The starting design is a nanobody against SepF, a cell division protein from Cyanobacteriota.

Target: MAMVLNESTDRVRIKIMRPKSIAEASQCISAVREGITVVLGLGGMNPDEAQRIVDFVAGGVLALDGHRSRISEEVVLFAPILAKINLVSTETKEAA

Starting design: EVQLVESGGGLVQAGGSLRLSCVASGITLINNILAWYRQPPGNERDWVATIVYDDALYADSVKGRFTVSRDNAKNTLYLQMNSLEPEDTATYYCWDLRYNIWGQGTLVTVSS

The predicted pose of the binder on its target:
């Protein structure tokens, strides 16, 4: 289990978490509730088990109005509602 | 201007090592999600590693052989590649998630 201690030296907090079970995955949801952006690592895991963990975390994060972005087949980002992360779009433009 | 510039690629024999660098300008890399990707010849870009602070995730194909790190004072991301194999041949790119920008890439060729 990857435990992330709450070191708050900066106001933007990002953590890698590596849940191996649904019980550990609930900790990922709790972290997003507390305002932490979670980089979820699923490497080395049975694909069906990994998908169940991702779906569980995504459901909880959706209920928090958070954001989900897939970085790779093994890595998914979950961010709180207030994290203004431009992860999925190349269409963001500033007016000149 | 925000830029990422990779360097350190080259030709190396199988079993050898290389260290790639990615230098950022116009931004600081502190508190960013940073990644390495690679594009083998004729193939799509594949994820290699991601780093947040001092913690990292690796693709299974490179785990135990590659190490990502960064030097905040030099605003530089590193990829140490050991036990290189011909299938590691690719152009390696660094990526900064916050700005959604890529470097221009550095070619690594591993000969048998």
């Amino acid at each position: 289990m990857a435990m992330v201690l709450n070191e708050s030296t900066d106001r933007v907090r990002i953590k890698i978490m590596r849940p191996k079970s649904i019980a550990e995955a609930s900790q990922c949801i709790s972290a997003v509730r507390e305002g932490i952006t979670v980089v979820l690592g699923l490497g080395g895991m049975n694909p069906d088990e990994a998908q169940r963990i991702v779906d569980f975390v995504a459901g909880g994060v959706l209920a928090l109005d958070g954001h989900r972005s897939r970085i790779s087949e093994e890595v998914v980002l979950f961010a709180p509602i207030l994290a203004k992360i431009n992860l999925v779009s190349t269409e963001t433009k500033e007016a000149a | 201007e925000v830029q990422l510039v990779e360097s350190g690629g080259g030709l190396v024999q199988a079993g050898g090592s290389l260290r790639l660098s990615c230098v950022a300008s116009g931004i600081t890399l502190i508190n960013n999600i940073l990644a390495w990707y690679r594009q083998p010849p004729g193939n799509e870009r594949d994820w290699v590693a991601t780093i947040v602070y001092d913690d990292a995730l690796y693709a299974d194909s490179v785990k135990g052989r590659f190490t990502v790190s960064r030097d905040n004072a030099k605003n530089t991301l590193y990829l140490q590649m050991n036990s290189l194999e011909p299938e590691d041949t690719a152009t390696y790119y660094c990526w900064d998630l916050r700005y959604n920008i890529w470097g221009q890439g550095t070619l690594v060729t591993v000969s048998s």

Residues are numbered sequentially along each chain, not by an antibody scheme. The binder's I33, V52 and L57 cover a hydrophobic strand surface that includes the target's I14, I16, V39 and V75. Beside this patch, the binder's D55 and A56 engage target R18, while framework residues and CDR3 reach target I71 and its surroundings.

All structures and effects come from computational prediction, not measurement. Each mutant is built on and compared with the reference, the best design up to that point.

## Mutant 1

Problem: What does A56->M in CDR2 do?

Solution: The predicted effect is strongly negative. A56 hydrogen-bonds through its backbone to target R18, whereas the mutant has no reliable pose. Methionine may be too large here.

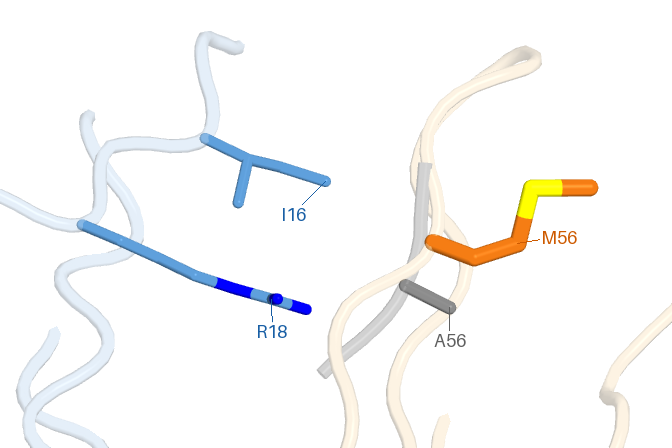
A56->M near target I16 and R18, with the old side chain gray, the new one orange and target residues blue. The close-ups each come from a single predicted structure, whose polar contacts are dashed; only those that persist from model to model count as bonds in the text.

## Mutant 2

Problem: How does V52->R in CDR2 fare?

Solution: It has a large negative predicted effect. V52 rests against target I14 and I16, and with arginine the complex cannot be placed confidently. A long, charged side chain probably suits these isoleucines poorly.

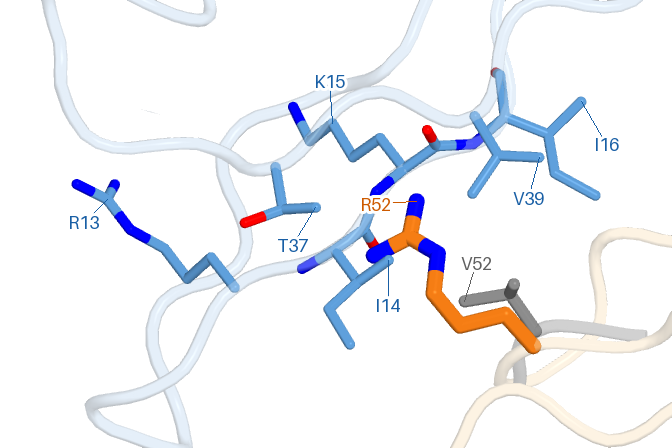
V52->R overlaid on the reference pose, with target I14, K15 and I16.

## Mutant 3

Problem: What follows from I33->K in CDR1?

Solution: The prediction is sharply negative. I33 sits on target I14 and V39, and lysine leaves the pose uncertain, plausibly because burying its charge there is costly.

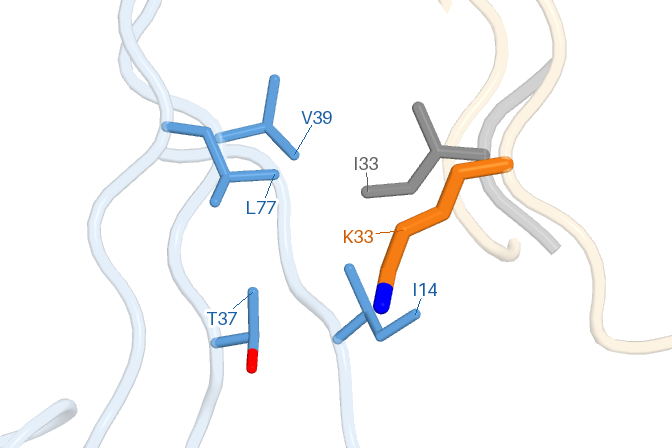
I33->K overlaid on the reference pose, with target I14, V39 and L77.

## Mutant 4

Problem: What is the effect of I33->V/T50->L, in CDR1 and CDR2?

Solution: The predicted effect is positive, and this mutant becomes the reference. V33 keeps target I14 but gives up V39. L50 packs against target I16 and V39, where threonine had no stable contact.

The pose shifts: binder W47 trades target E74 for I71, N100 reaches target T90, and L57 and D60 let go of target R18 and G44, respectively. Leucine may fill out the hydrophobic patch, but neither mutation is tested alone.

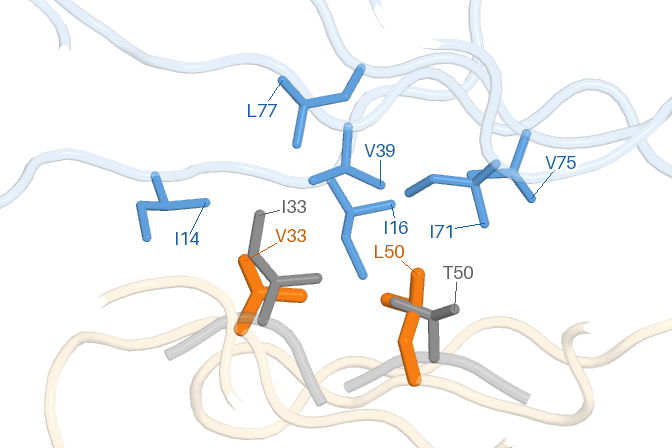
I33->V/T50->L with target I14, I16 and V39.

## Mutant 5

Problem: What happens with V52->Y?

Solution: A strongly negative effect is predicted. Valine's fit against target I14 and I16 gives way to an unresolved pose, suggesting that an aromatic ring is too bulky.

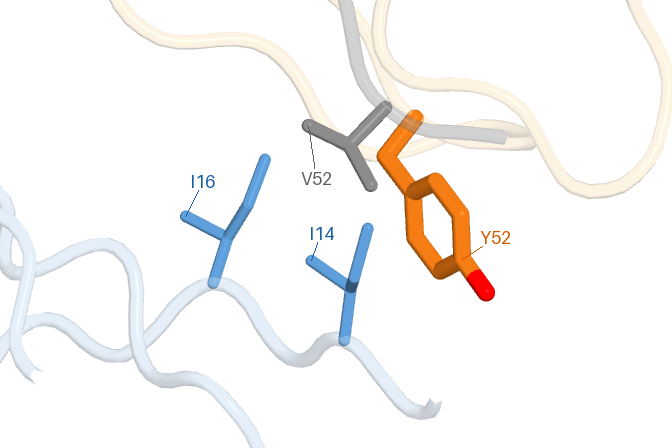
V52->Y with target I14 and I16.

## Mutant 6

Problem: How does N31->L in CDR1 compare?

Solution: Its predicted effect is negative. N31 grazes target R11, V12 and I14, while leucine finds no lasting partner. Binder L57 and D60 regain their contacts with target R18 and G44, so the contacts do not clearly explain the decline.

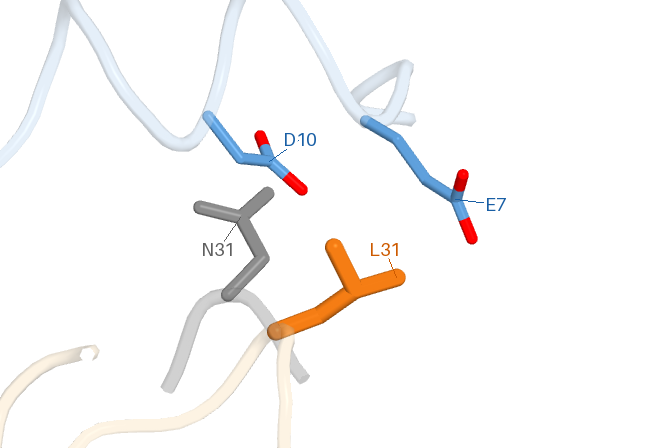
N31->L near target E7 and D10, with the reference overlaid on the mutant's pose.

## Mutant 7

Problem: What does D55->L/N100->R, in CDR2 and CDR3, do?

Solution: The predicted effect is negative and large. D55 touches target I16 and forms a salt bridge with R18, and N100 lies against target T90. The mutant has no dependable pose. Losing the salt bridge is a plausible cause, but R100 may also contribute.

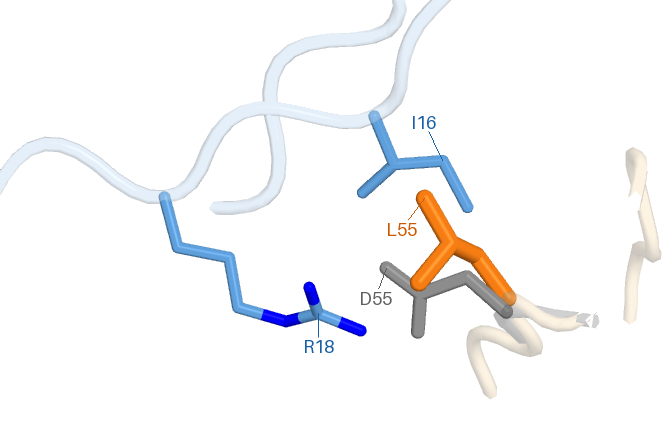
D55->L overlaid on the reference pose, with target I16 and R18.

## Mutant 8

Problem: How does V52->R/D55->Y fare?

Solution: The prediction is heavily negative. V52's packing on target I14 and I16 and D55's salt bridge to R18 give way to an uncertain pose. V52->R alone did the same in the starting design, so this says little about Y55.

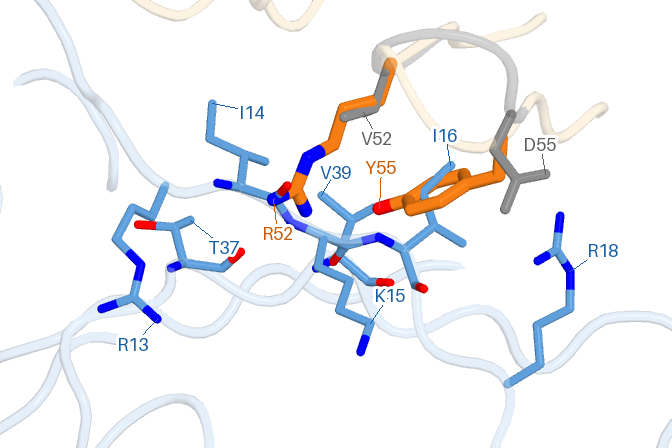
V52->R/D55->Y overlaid on the reference pose, with target I14, I16 and R18.

## Mutant 9

Problem: What comes of L97->M in CDR3?

Solution: A positive effect is predicted, and M97 joins the reference. Leucine packs against target L77 and L87, whereas methionine only brushes V4, I14, L77 and N86. Binder N100 also leaves target T90. These lighter contacts do not explain the gain.

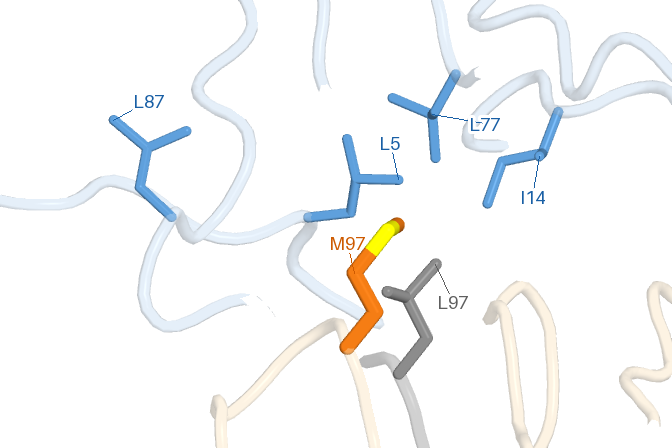
L97->M with target I14, L77 and L87.

## Mutant 10

Problem: What is the effect of L57->D/W95->S, in CDR2 and CDR3?

Solution: It is predicted to be strongly negative. L57 covers target I16, G41 and V75, and aspartate exchanges this for a salt bridge with R18. Position 95 has no consistent contact either way. The pose shifts, with binder V33 gaining target V39 and D60 losing its packing on target E74. The salt bridge may not repay the lost hydrophobic cover, although the mutations are not separated.

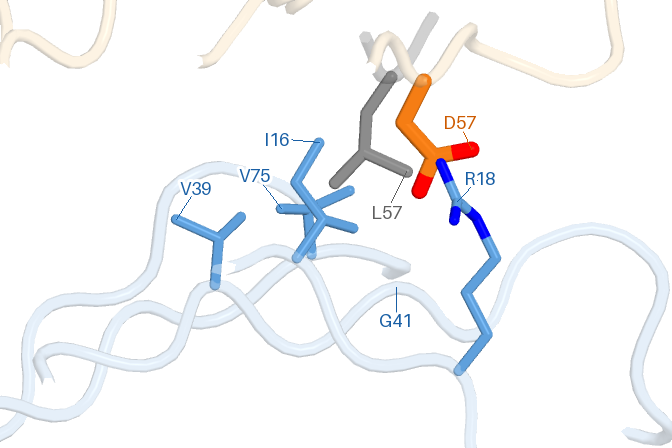
L57->D with target I16, R18, G41 and V75.

## Mutant 11

Problem: What does W95->G do?

Solution: The predicted effect is neutral, so W95 stays. Neither residue holds on to the target. As the pose shifts, binder M97 gains target I71 and D60 loses its contacts with target E74. Tryptophan seems dispensable for the interface, which points toward L57->D as the trouble in mutant 10.

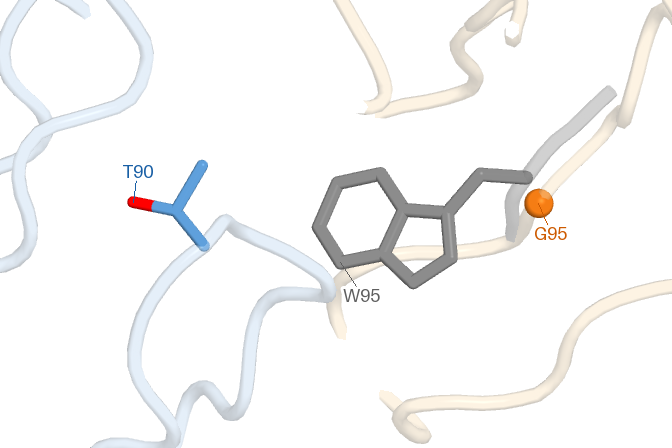
W95->G with target T90.

## Mutant 12

Problem: How does L57->P compare?

Solution: Its predicted effect is strongly negative. Leucine spans target I16, G41 and V75, but proline yields no trustworthy pose. It probably cannot cover that surface and may distort the backbone.

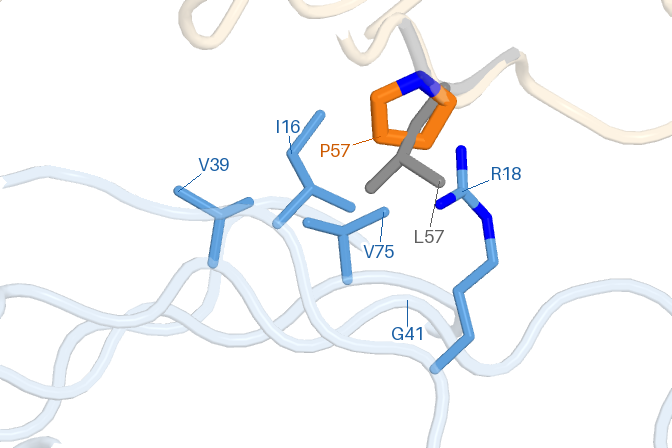
L57->P overlaid on the reference pose, with target I16, G41 and V75.

## Mutant 13

Problem: What follows from V52->E?

Solution: A large negative effect is predicted. Glutamate still lies against target I14 and I16, as valine does. The likely cost is a charge on a hydrophobic surface: keeping a contact is not enough when the chemistry is mismatched.

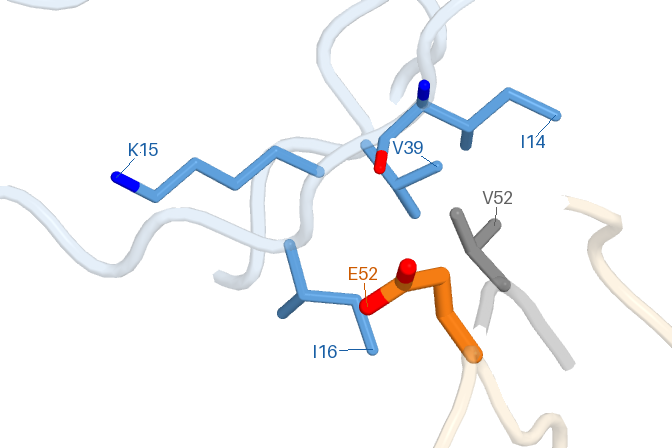
V52->E with target I14 and I16.

## Mutant 14

Problem: What happens with R98->Q in CDR3?

Solution: The predicted effect is positive, and Q98 is carried forward. Arginine leans on target V4 and L5 and hydrogen-bonds to the L5 backbone. Glutamine instead bonds through its own backbone to target N86. The smaller, neutral residue may let CDR3 settle there, away from the target's N-terminus.

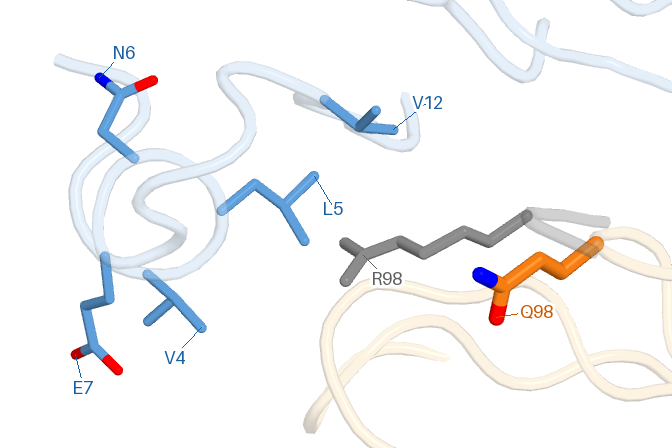
R98->Q with target V4 and L5.

## Mutant 15

Problem: How does A56->Y fare?

Solution: The prediction is strongly negative. The backbone hydrogen bond to target R18 survives, but the pose shifts. Binder N31 and Y53 gain target R11, Y53 also meets I14, and L50 loses target I16. As with methionine, extra bulk may unseat CDR2.

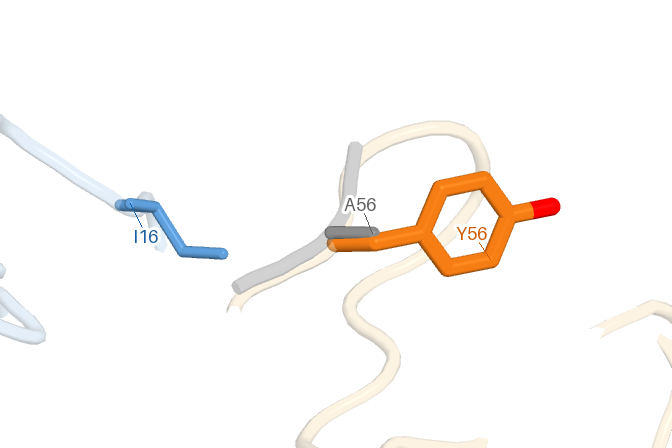
A56->Y with target I16.

## Mutant 16

Problem: What does W95->Y/Y99->H in CDR3 do?

Solution: Its predicted effect is negative. Position 95 still has no regular partner, and histidine loses Y99's light touch on target N86. Since glycine is tolerated at 95, Y99->H is the likelier cause, though it is not tested alone.

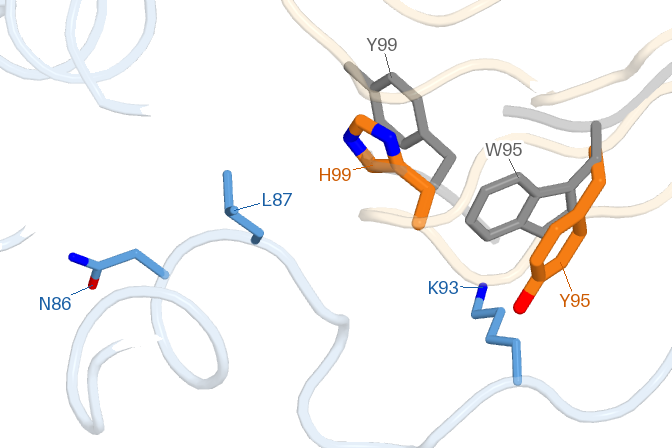
W95->Y/Y99->H with target N86, L87 and K93.

## Mutant 17

Problem: What comes of N32->E in CDR1?

Solution: A negative effect is predicted. N32 skims target I14, while glutamate makes no persistent contact. A charge may be unwelcome at the patch's edge, but the contacts offer little evidence.

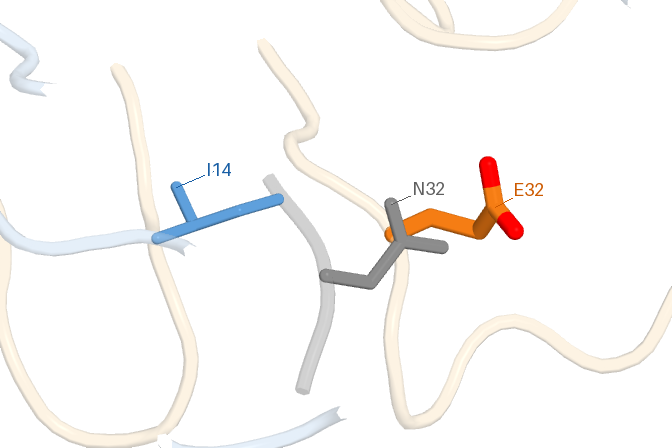
N32->E with target I14.

## Mutant 18

Problem: What is the effect of Y53->P in CDR2?

Solution: The predicted effect is negative. Y53 has no stable target contact in the reference, and proline just grazes target I14. The contacts do not explain the loss, though proline may strain the loop.

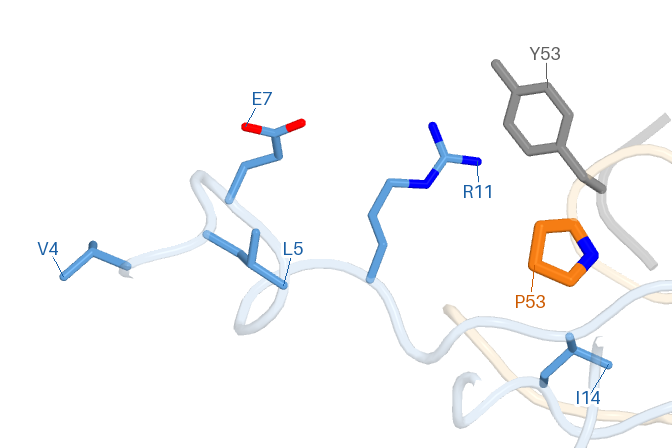
Y53->P with target R11 and I14.

## The final design

The best design is mutant 14, which carries I33->V/T50->L/L97->M/R98->Q. Its predicted interface is confident and far better than the starting one.

Final design: EVQLVESGGGLVQAGGSLRLSCVASGITLINNVLAWYRQPPGNERDWVALIVYDDALYADSVKGRFTVSRDNAKNTLYLQMNSLEPEDTATYYCWDMQYNIWGQGTLVTVSS

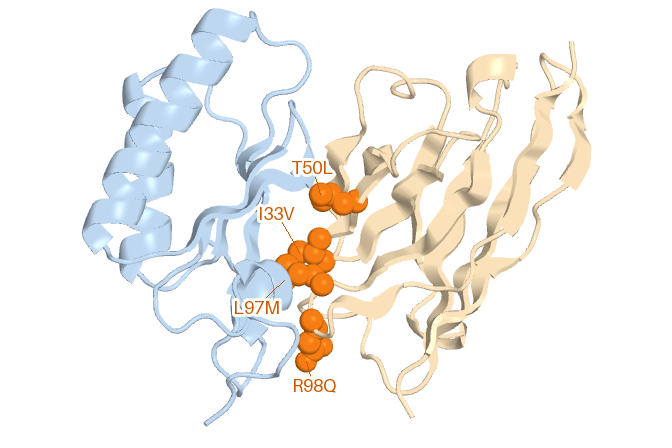
The final complex, with the target pale blue, the binder pale orange and the mutated side chains as orange spheres.

## What SepF wants from a binder

The predictions favor aliphatic side chains over the target's I14, I16, V39 and V75, supplied by binder V33, L50, V52 and L57. Binder W47 extends this cover to target I71 and S72. At the edge, they favor keeping D55 for its salt bridge to target R18, and a small A56 whose backbone bonds to the same arginine.

In CDR3, the preferred residues are a flexible, hydrophobic M97, which finally rests on target L77 and I85, and a neutral Q98, which joins N100 at target N86.

The predictions argue against charge at binder positions 33, 52 and probably 57, bulk at 52 and 56, and proline at 53 and 57. They also favor keeping N31 and N32, although these make little contact with the target.